The binder covered a surface of the target with two parts. On one side, short strands and their adjoining loops mixed hydrophobic side chains with acidic ones. On the other, a helical stretch broken by a short loop displayed phenylalanines and a proline between arginines. The target was an Fe-S oxidoreductase from Candidatus Thorarchaeota, possibly just one domain of it, and the binder was a helical minibinder of 64 residues. All structures and effects on binding described here were inferred by computation, and none was measured.

Target sequence: MTVHNYSNICKECGGYCCKQGGSLATKLEVNRIIEAGYPNKFIEISENCYITDFGEDLVCPYLKESACEIYPVRPILCRKYPIFSTNGEEHYLVHCPLTQYLSEEDITQCIEIALEVPDDLFTCAQRFLAPFDSRIDERMRKFKMERIELE

Starting binder sequence: SLAYYLFYYRVHKGLPLHFLDIYIRALEEMRERARAAGDEEEEEEVEEILEMAREIYREKAAQQ

Co-folded model of the target and the binder:
């Protein structure tokens, strides 16, 4: 269960985080989404690595009316937003409209979540998403990304 | 290397046709980025992966 639901704020920003190709997830996370009653919109890319079935426009299939349809059961990579990393070594705070509503405690919680991301999920993300890097980088330039150090 | 090649082979074999099409277009962009950067090693590596993806695409398309 998520601690806090910011889906209303996502509607104000137009679902920006869901327009970056969606998310990678472990098998357990996909199973949890299915068990919660949501349709499975993931593609298996390796034994424990699944990717949302995004289109050429990089829009997550769970984005509905500018908010995440599966907000309460989002994968770990989405739950750590606005903390961002493609490699698990360099981490950034994304300064999007949602970030302005987050307390220092909320940001600290997102950092703690980021520290719990399995290393092999980052490895899978780096290798699988490399062809999309230029498209993702173009969209990420819309907001300032502040380099941070995880505690 | 063989492990790197086998990773992409298994991934491409598992992707549905519509996503593989999207993936091939992204690989073409990656090749052009490597070419523009003068990174001949990466360009050759991506070209190899791209040829593999196109062959798998044709195979999957023929099974429909």
């Amino acid at each position: 269960m998520t601690v806090h639901n910011y889906s209303n704020i996502c509607k104000e920003c137009g679902g920006y985080c869901c327009k970056q190709g969606g998310s990678l997830a472990t098998k357990l996370e996909v199973n949890r989404i299915i068990e919660a009653g949501y349709p499975n919109k993931f593609i298996e890319i390796s034994e424990n690595c699944y990717i949302t079935d995004f289109g050429e426009d990089l829009v997550c299939p769970y984005l509905k009316e500018s908010a995440c349809e599966i907000y309460p059961v989002r994968p770990i990579l989405c739950r750590k937003y606005p903390i961002f990393s493609t490699n698990g070594e360099e981490h950034y705070l994304v300064h999007c409209p949602l970030t302005q509503y987050l307390s220092e405690e909320d940001i600290t919680q997102c950092i703690e979540i980021a520290l719990e991301v399995p290393d092999d999920l980052f490895t899978c993300a780096q290798r699988f998403l490399a062809p999309f890097d230029s498209r993702i980088d173009e969209r990420m330039r819309k907001f300032k990304m502040e380099r941070i150090e995880l505690e | 290397s063989l492990a790197y090649y086998l990773f992409y082979y298994r991934v491409h074999k598992g992707l549905p046709l519509h996503f593989l099409d999207i993936y091939i277009r992204a690989l073409e962009e990656m090749r052009e980025r490597a070419r523009a950067a003068g990174d001949e090693e990466e360009e050759e590596e991506v070209e190899e992966i791209l040829e593999m993806a196109r062959e798998i695409y044709r195979e999957k398309a023929a099974q429909q």

In the starting model, the binder's first helix set F7 and Y8 against target R127, and V11 against target F128. Binder P16, in the following loop, rested on target I43. The second helix ran across the site, with H18, F19, I22 and R25 meeting the target loop from D53 to E56, and Y23, A26, L27 and M30 gathered around target P131. Farther along, binder E29 and R33 made polar contacts. Each mutant was made from the running best, initially this design, and compared with it. All substitutions were in the binder.

F19M, in the second helix, was computed to be favorable. The phenylalanine had touched target I43, F54 and F128. Methionine kept F54 and otherwise lay against target I51 and D53, while binder F7 gained a contact with target C124. A flexible, unbranched side chain may have followed this surface more easily than a rigid ring. F19M was carried forward.

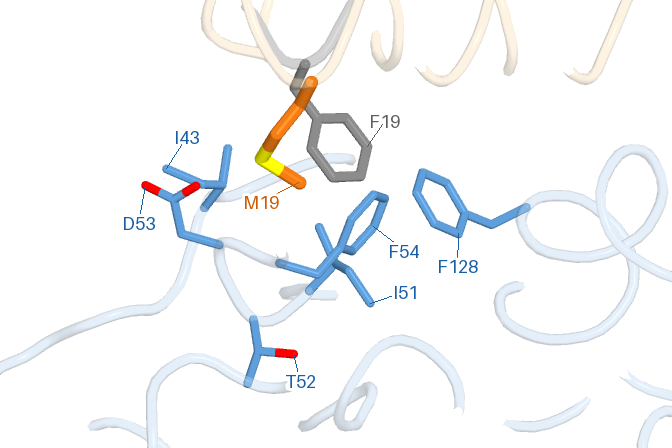
F19M, with the old side chain in gray, the new one in orange, and target I43, I51, T52, D53, F54 and F128 in blue. Here and below, any dashes link polar atoms that lie close in one sampled model; the text goes by what most predictions agree on, which may be fewer bonds.

A26G, midway along the same helix, was computed to be strongly unfavorable. Alanine had fitted against target P131 and F132, whereas glycine only grazed P131 and S134. Binder Y23 lost its hydrogen bond to the target backbone, and binder E29 exchanged its salt bridge with target R135 for a hydrogen bond to S134. Removing the methyl group probably left a gap, and glycine also tends to loosen helices.

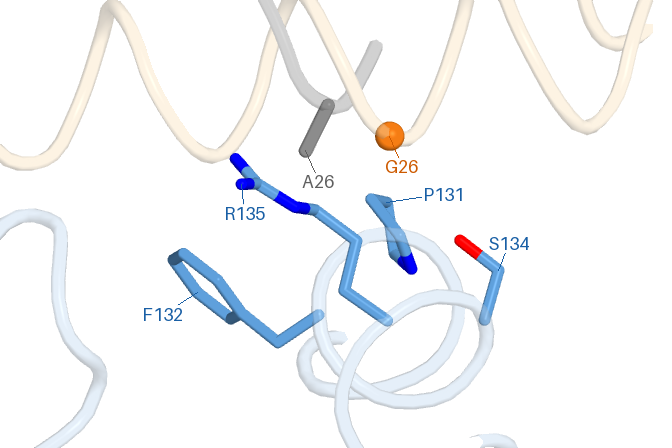
A26G beside target P131, F132, S134 and R135.

The computed effect of M19L was unfavorable. Leucine still met target D53 and F54 but no longer reached I51, and binder L15 lost contact with target F128. Since phenylalanine, leucine and methionine are all hydrophobic, the preference for methionine more likely reflected its shape and flexibility. It stayed in the running best.

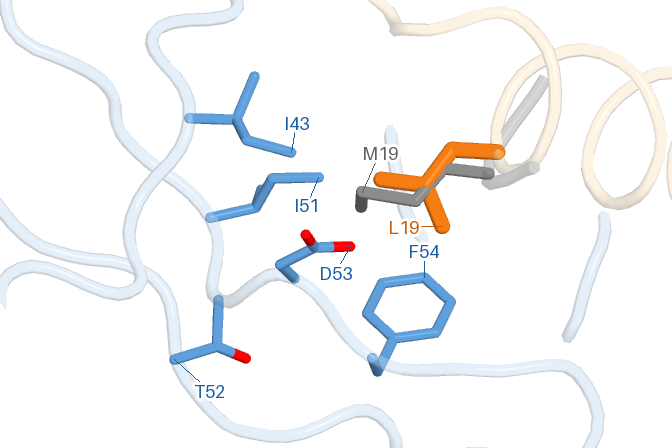
M19L with target I43, I51, T52, D53 and F54.

The double mutant P16L/R25L was computed to be highly unfavorable. Beforehand, the loop proline had touched target I43, and the arginine in the second helix had formed a salt bridge with target E56. The mutant could not be placed reliably on the target, so there were no new contacts to interpret. A looser loop, the missing charge or both could have been responsible.

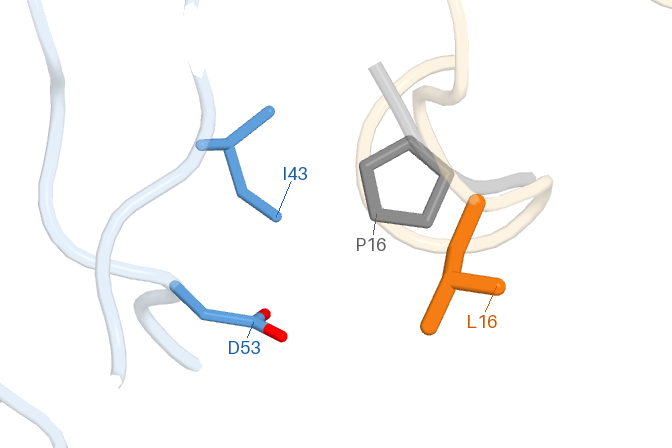
P16L near target I43 and D53, with the mutant laid onto the earlier design's pose.

For A26Q, the computed outcome was strongly unfavorable. Glutamine preserved alanine's contacts with target P131 and F132 and added a hydrogen bond to target R135, but binder R33 lost its hydrogen bond to the backbone of target A130. Together with the glycine mutant, this suggested a closely fitted site, where a methyl group was useful and a longer polar side chain disturbed its neighbors.

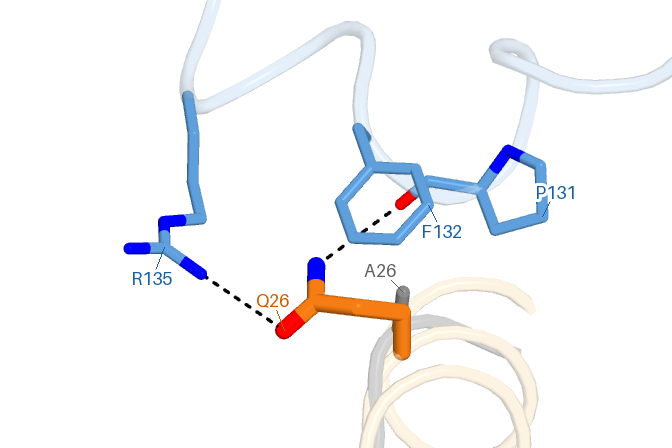
A26Q beside target P131, F132 and R135.

Made together, P16S/I22E were computed to be very unfavorable. The proline had covered target I43, and the isoleucine, in the second helix, had lain between the target's F54, G55 and E56 on one side and F132 on the other. No dependable arrangement of the complex emerged for the mutant. Glutamate would have brought a negative charge close to aromatic rings and an acidic loop, a plausible mismatch, but its effect could not be separated from that of the serine.

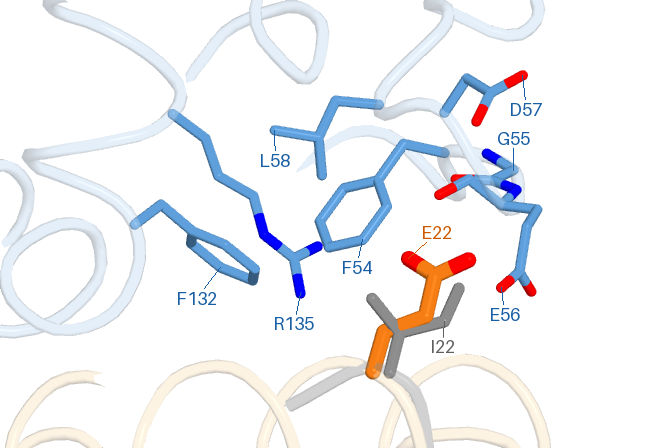
I22E near target F54, G55, E56, F132 and R135, with the mutant superimposed on the earlier design's pose.

L27K, in the second helix, was computed to be unfavorable by a wide margin. Lysine touched target P131 as leucine had, yet binder Y23 and R33 lost their hydrogen bonds to the backbone of target F128 and A130, respectively, and binder F7 came away from F128. A charge beside this nonpolar patch may have unsettled the way the helices sat on the target.

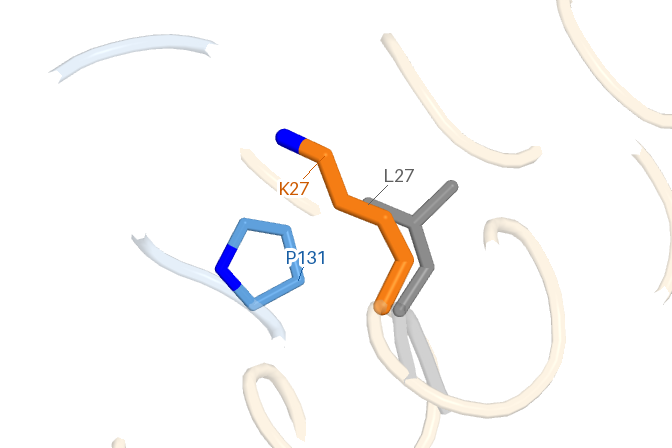
L27K next to target P131.

In the loop, P16A was computed to be strongly unfavorable. Proline had rested on target I43, but alanine found no lasting contact, and binder F7 lost target F128. Proline both offers a nonpolar ring and restricts the backbone, so it may have served to cover I43 and to hold the turn between the helices in shape. Its removal could therefore have contributed to both earlier double mutants' outcomes.

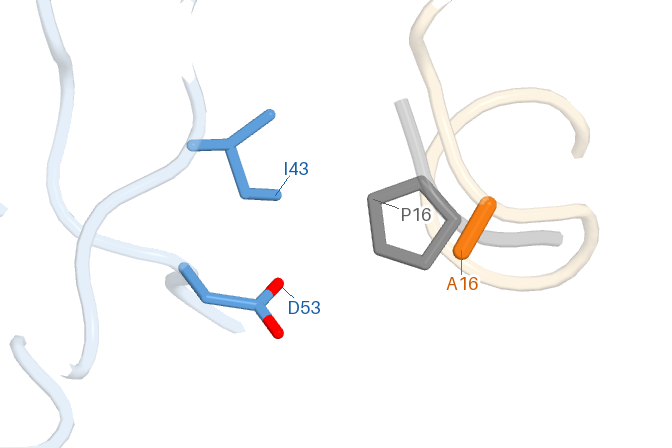
P16A near target I43 and D53.

F7L, in the first helix, had a highly unfavorable computed effect. The phenylalanine had spanned both parts of the site, touching target S46, C124, R127 and F128. Leucine retained only R127. New contacts from binder Y4 to target R127 and from binder M19 to target I43 did not compensate. The broad, flat ring apparently filled a space that the smaller side chain could not.

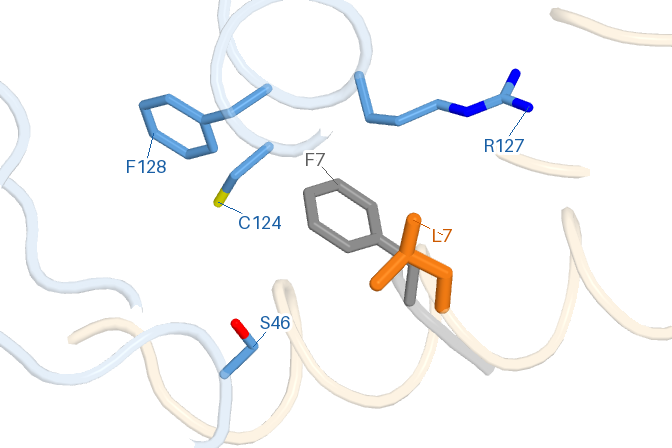
F7L among target S46, C124, R127 and F128.

At the end of the first helix, G14N was computed to be favorable. Glycine had made only glancing contact with target I43 and E44. Asparagine formed a hydrogen bond to the backbone of E44, and binder R10 settled against target S46. Exposed backbone groups on a strand are natural partners for a short amide side chain, which probably explained the gain. G14N joined F19M in the running best.

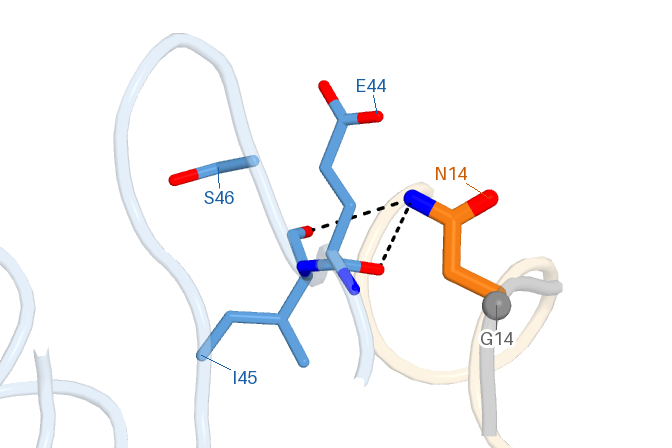
G14N alongside target E44, I45 and S46.

R10Y/Y23L, with a substitution in each of the first two helices, was computed to be strongly unfavorable. Arginine had formed a salt bridge with target E44 and touched S46, whereas the new tyrosine merely brushed I45. At position 23, leucine kept target P131 and F132 but gave up both the contact with F128 and the hydrogen bond to its backbone. The binder shifted on the target, with its I22 gaining target F54 and its L15 losing target F128. Polar anchors had gone from both sides of the site, and this mutant alone could not show which mattered more.

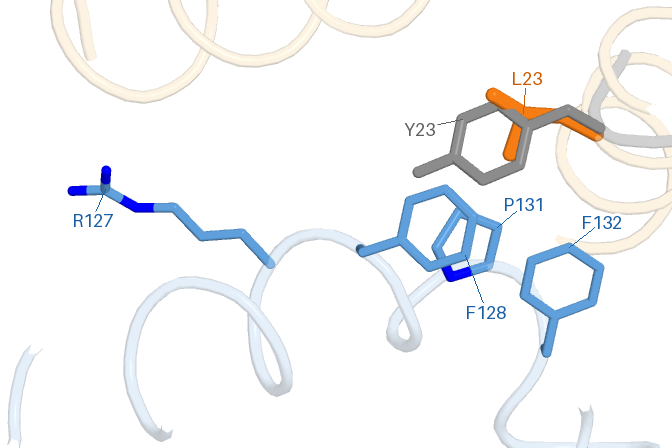
Y23L with target R127, F128, P131 and F132.

L2R/Q63A was computed to be neutral. Position 2 lay at the start of the first helix and position 63 at the end of the third, and neither engaged the target consistently before or after substitution. Their place outside the interface was the likely reason for this tolerance. Neither substitution was retained.

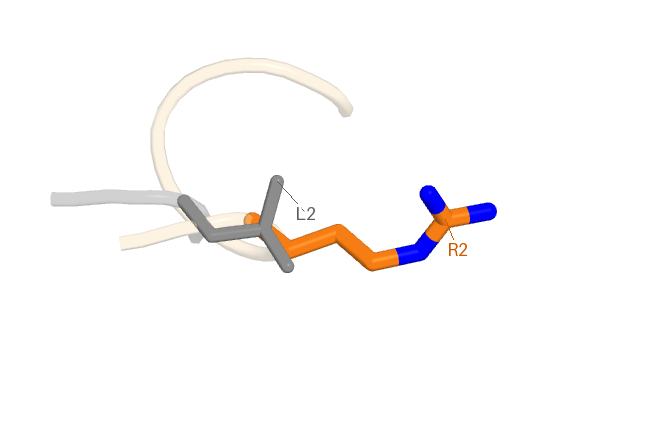
L2R, with no target residue near enough to be drawn.

On its own, R10E made essentially no computed difference. Reversing the charge removed the salt bridge with target E44, although glutamate still touched S46. Binder N14 also traded its hydrogen bond to the E44 backbone for a contact with target I45. The salt bridge thus seemed dispensable, and the asparagine may have had more than one useful way to meet the strand. The running best kept R10.

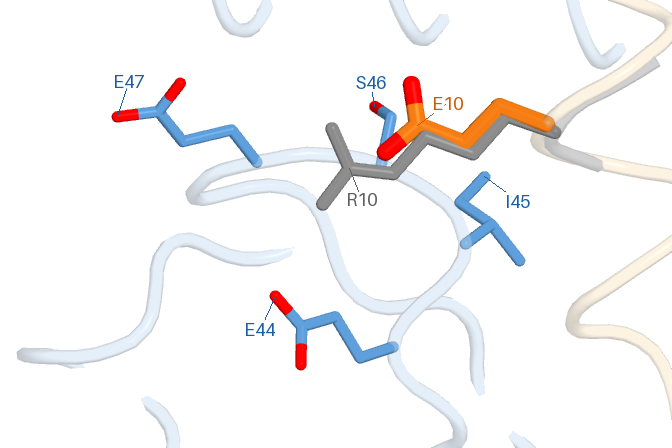
R10E facing target E44, I45, S46 and E47.

The computed result for Y8D/P16V was highly unfavorable. Tyrosine, in the first helix, had made a hydrogen bond to the backbone of target R127; aspartate instead lay against that arginine and formed a salt bridge with it. Valine touched target I43 as proline had. Binder L6 gained target A130, but binder F7 lost C124, R127 and F128, and binder R10 came close to the like charge of target R127. The new salt bridge apparently could not offset the displaced phenylalanine, a disturbance that either substitution might have caused.

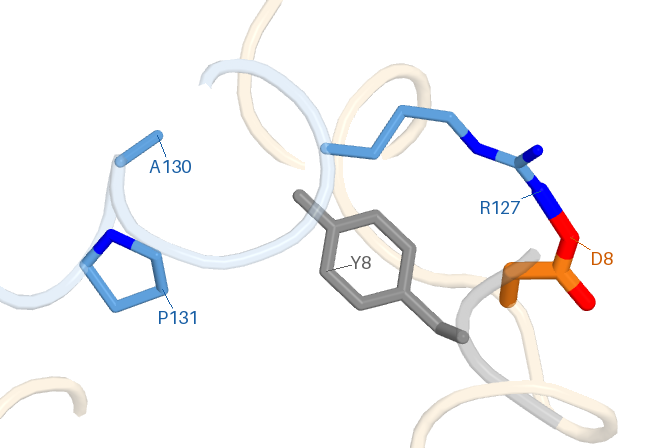
Y8D near target R127, A130 and P131.

A3E, early in the first helix, was computed to be neutral. Alanine had had no regular partner on the target, and glutamate formed a salt bridge with target R127. Ion pairs at the edge of an interface compete with water and often add little, which may have been the case here. The substitution was not carried forward.

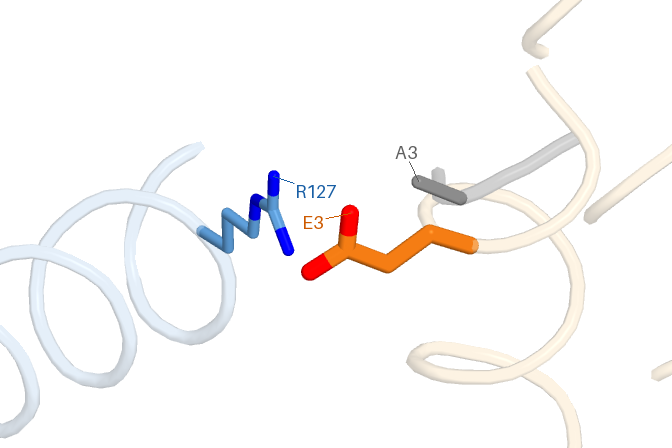
A3E and target R127.

In the second helix, the pair L27I/M30W was computed to be favorable. Isoleucine met target P131 as leucine had, and tryptophan covered target A130 and P131 as methionine had. Binder R33 gained a hydrogen bond to the P131 backbone, while binder M19 lost target I51. With their partners unchanged, the new side chains may simply have fitted more closely, since aromatic rings often stack well on proline. Neither substitution was tested alone, so the credit belonged to the pair, and both entered the running best.

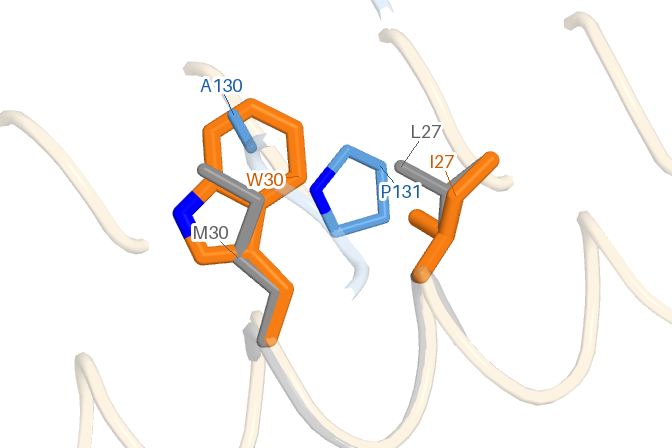
L27I/M30W against target A130 and P131.

Y23L, now as a single substitution, was computed to be unfavorable. Leucine again preserved the contacts with target P131 and F132, but neither touched F128 nor bonded to its backbone as tyrosine had. Elsewhere, binder Y4 replaced Y8 in lying against target R127, and binder M19 regained target I51. Hydrophobicity alone seemed insufficient here, as tyrosine supplied both a ring for the nonpolar patch and a hydroxyl for the backbone.

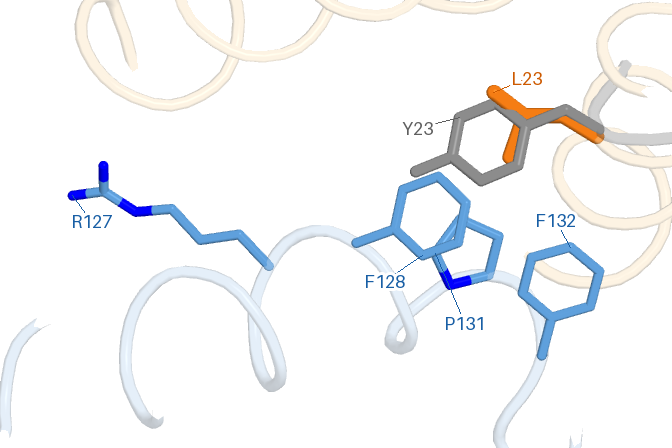
Y23L beside target R127, F128, P131 and F132.

Toward the end of the second helix, R33V left the computed outcome about the same. Arginine had formed hydrogen bonds to the backbone of target A130 and P131 and to S134, and had rested on D133 and S134. Valine kept only a contact with S134, while binder M19 picked up target I51 and binder E29 leaned on target R135. These gains may have balanced the losses, or the arginine's bonds may have been worth little more than bonds to water. R33 stayed in the running best.

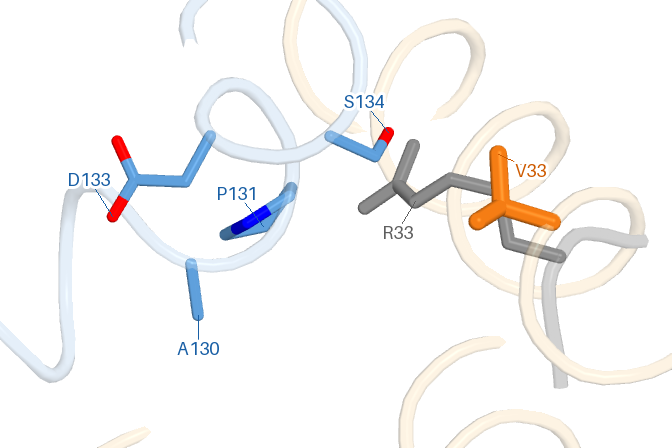
R33V with target A130, P131, D133 and S134.

Y8R/R10E, both in the first helix, was computed to be strongly unfavorable. Arginine at position 8 kept the hydrogen bond to the backbone of target R127 but no longer lay against that residue as tyrosine had, although binder Y4 now did. Glutamate at position 10 retained target S46 and lost I45 and the salt bridge with E44. Because R10E alone had been neutral in an earlier running best, Y8R was the likelier cause, perhaps because it replaced an aromatic ring with a positive charge beside a target arginine.

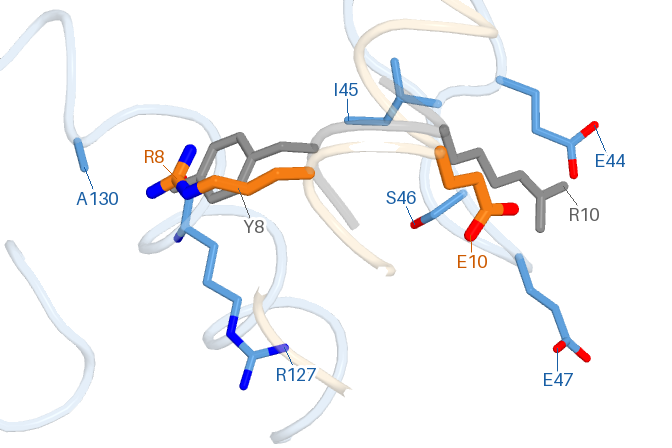
Y8R/R10E with target E44, I45, S46, E47, R127 and A130.

The best design overall was G14N/F19M/L27I/M30W. Relative to the starting binder, this combination was computed to be strongly favorable, and its interface was predicted with confidence.

Final binder sequence: SLAYYLFYYRVHKNLPLHMLDIYIRAIEEWRERARAAGDEEEEEEVEEILEMAREIYREKAAQQ

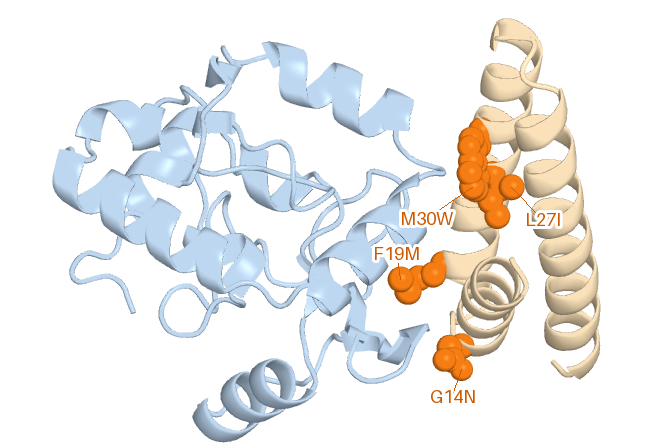
The whole final complex, with the target in pale blue, the binder in pale orange, and the side chains that differ from the start as orange spheres.

Taken together, the predictions favored a binder that covered the target's stretch from R127 to F132 with closely fitted aromatic and nonpolar side chains. That meant phenylalanine at binder position 7, tyrosine at 23 and probably at 8 for both their rings and their hydrogen bonds to the target backbone, a small alanine at 26, and isoleucine and tryptophan together at 27 and 30 around target P131. Toward the target's strands and acidic loop, they favored proline at binder position 16, asparagine at 14 to reach the strand backbone, and a flexible methionine at 19. A nonpolar residue at 22 linked the two sides, although it was never varied alone.

The predictions went against replacing the loop proline, exchanging the rings at 7 or 23 for leucine, putting glycine or glutamine at 26, and introducing a charge at 27 or, less certainly, at 8 or 22. Adding or removing peripheral salt bridges and hydrogen bonds at binder positions 3, 10 and 33 changed little when done singly. Predicted binding to this surface appeared to depend mainly on nonpolar fit and a few well-placed hydrogen bonds to the target backbone.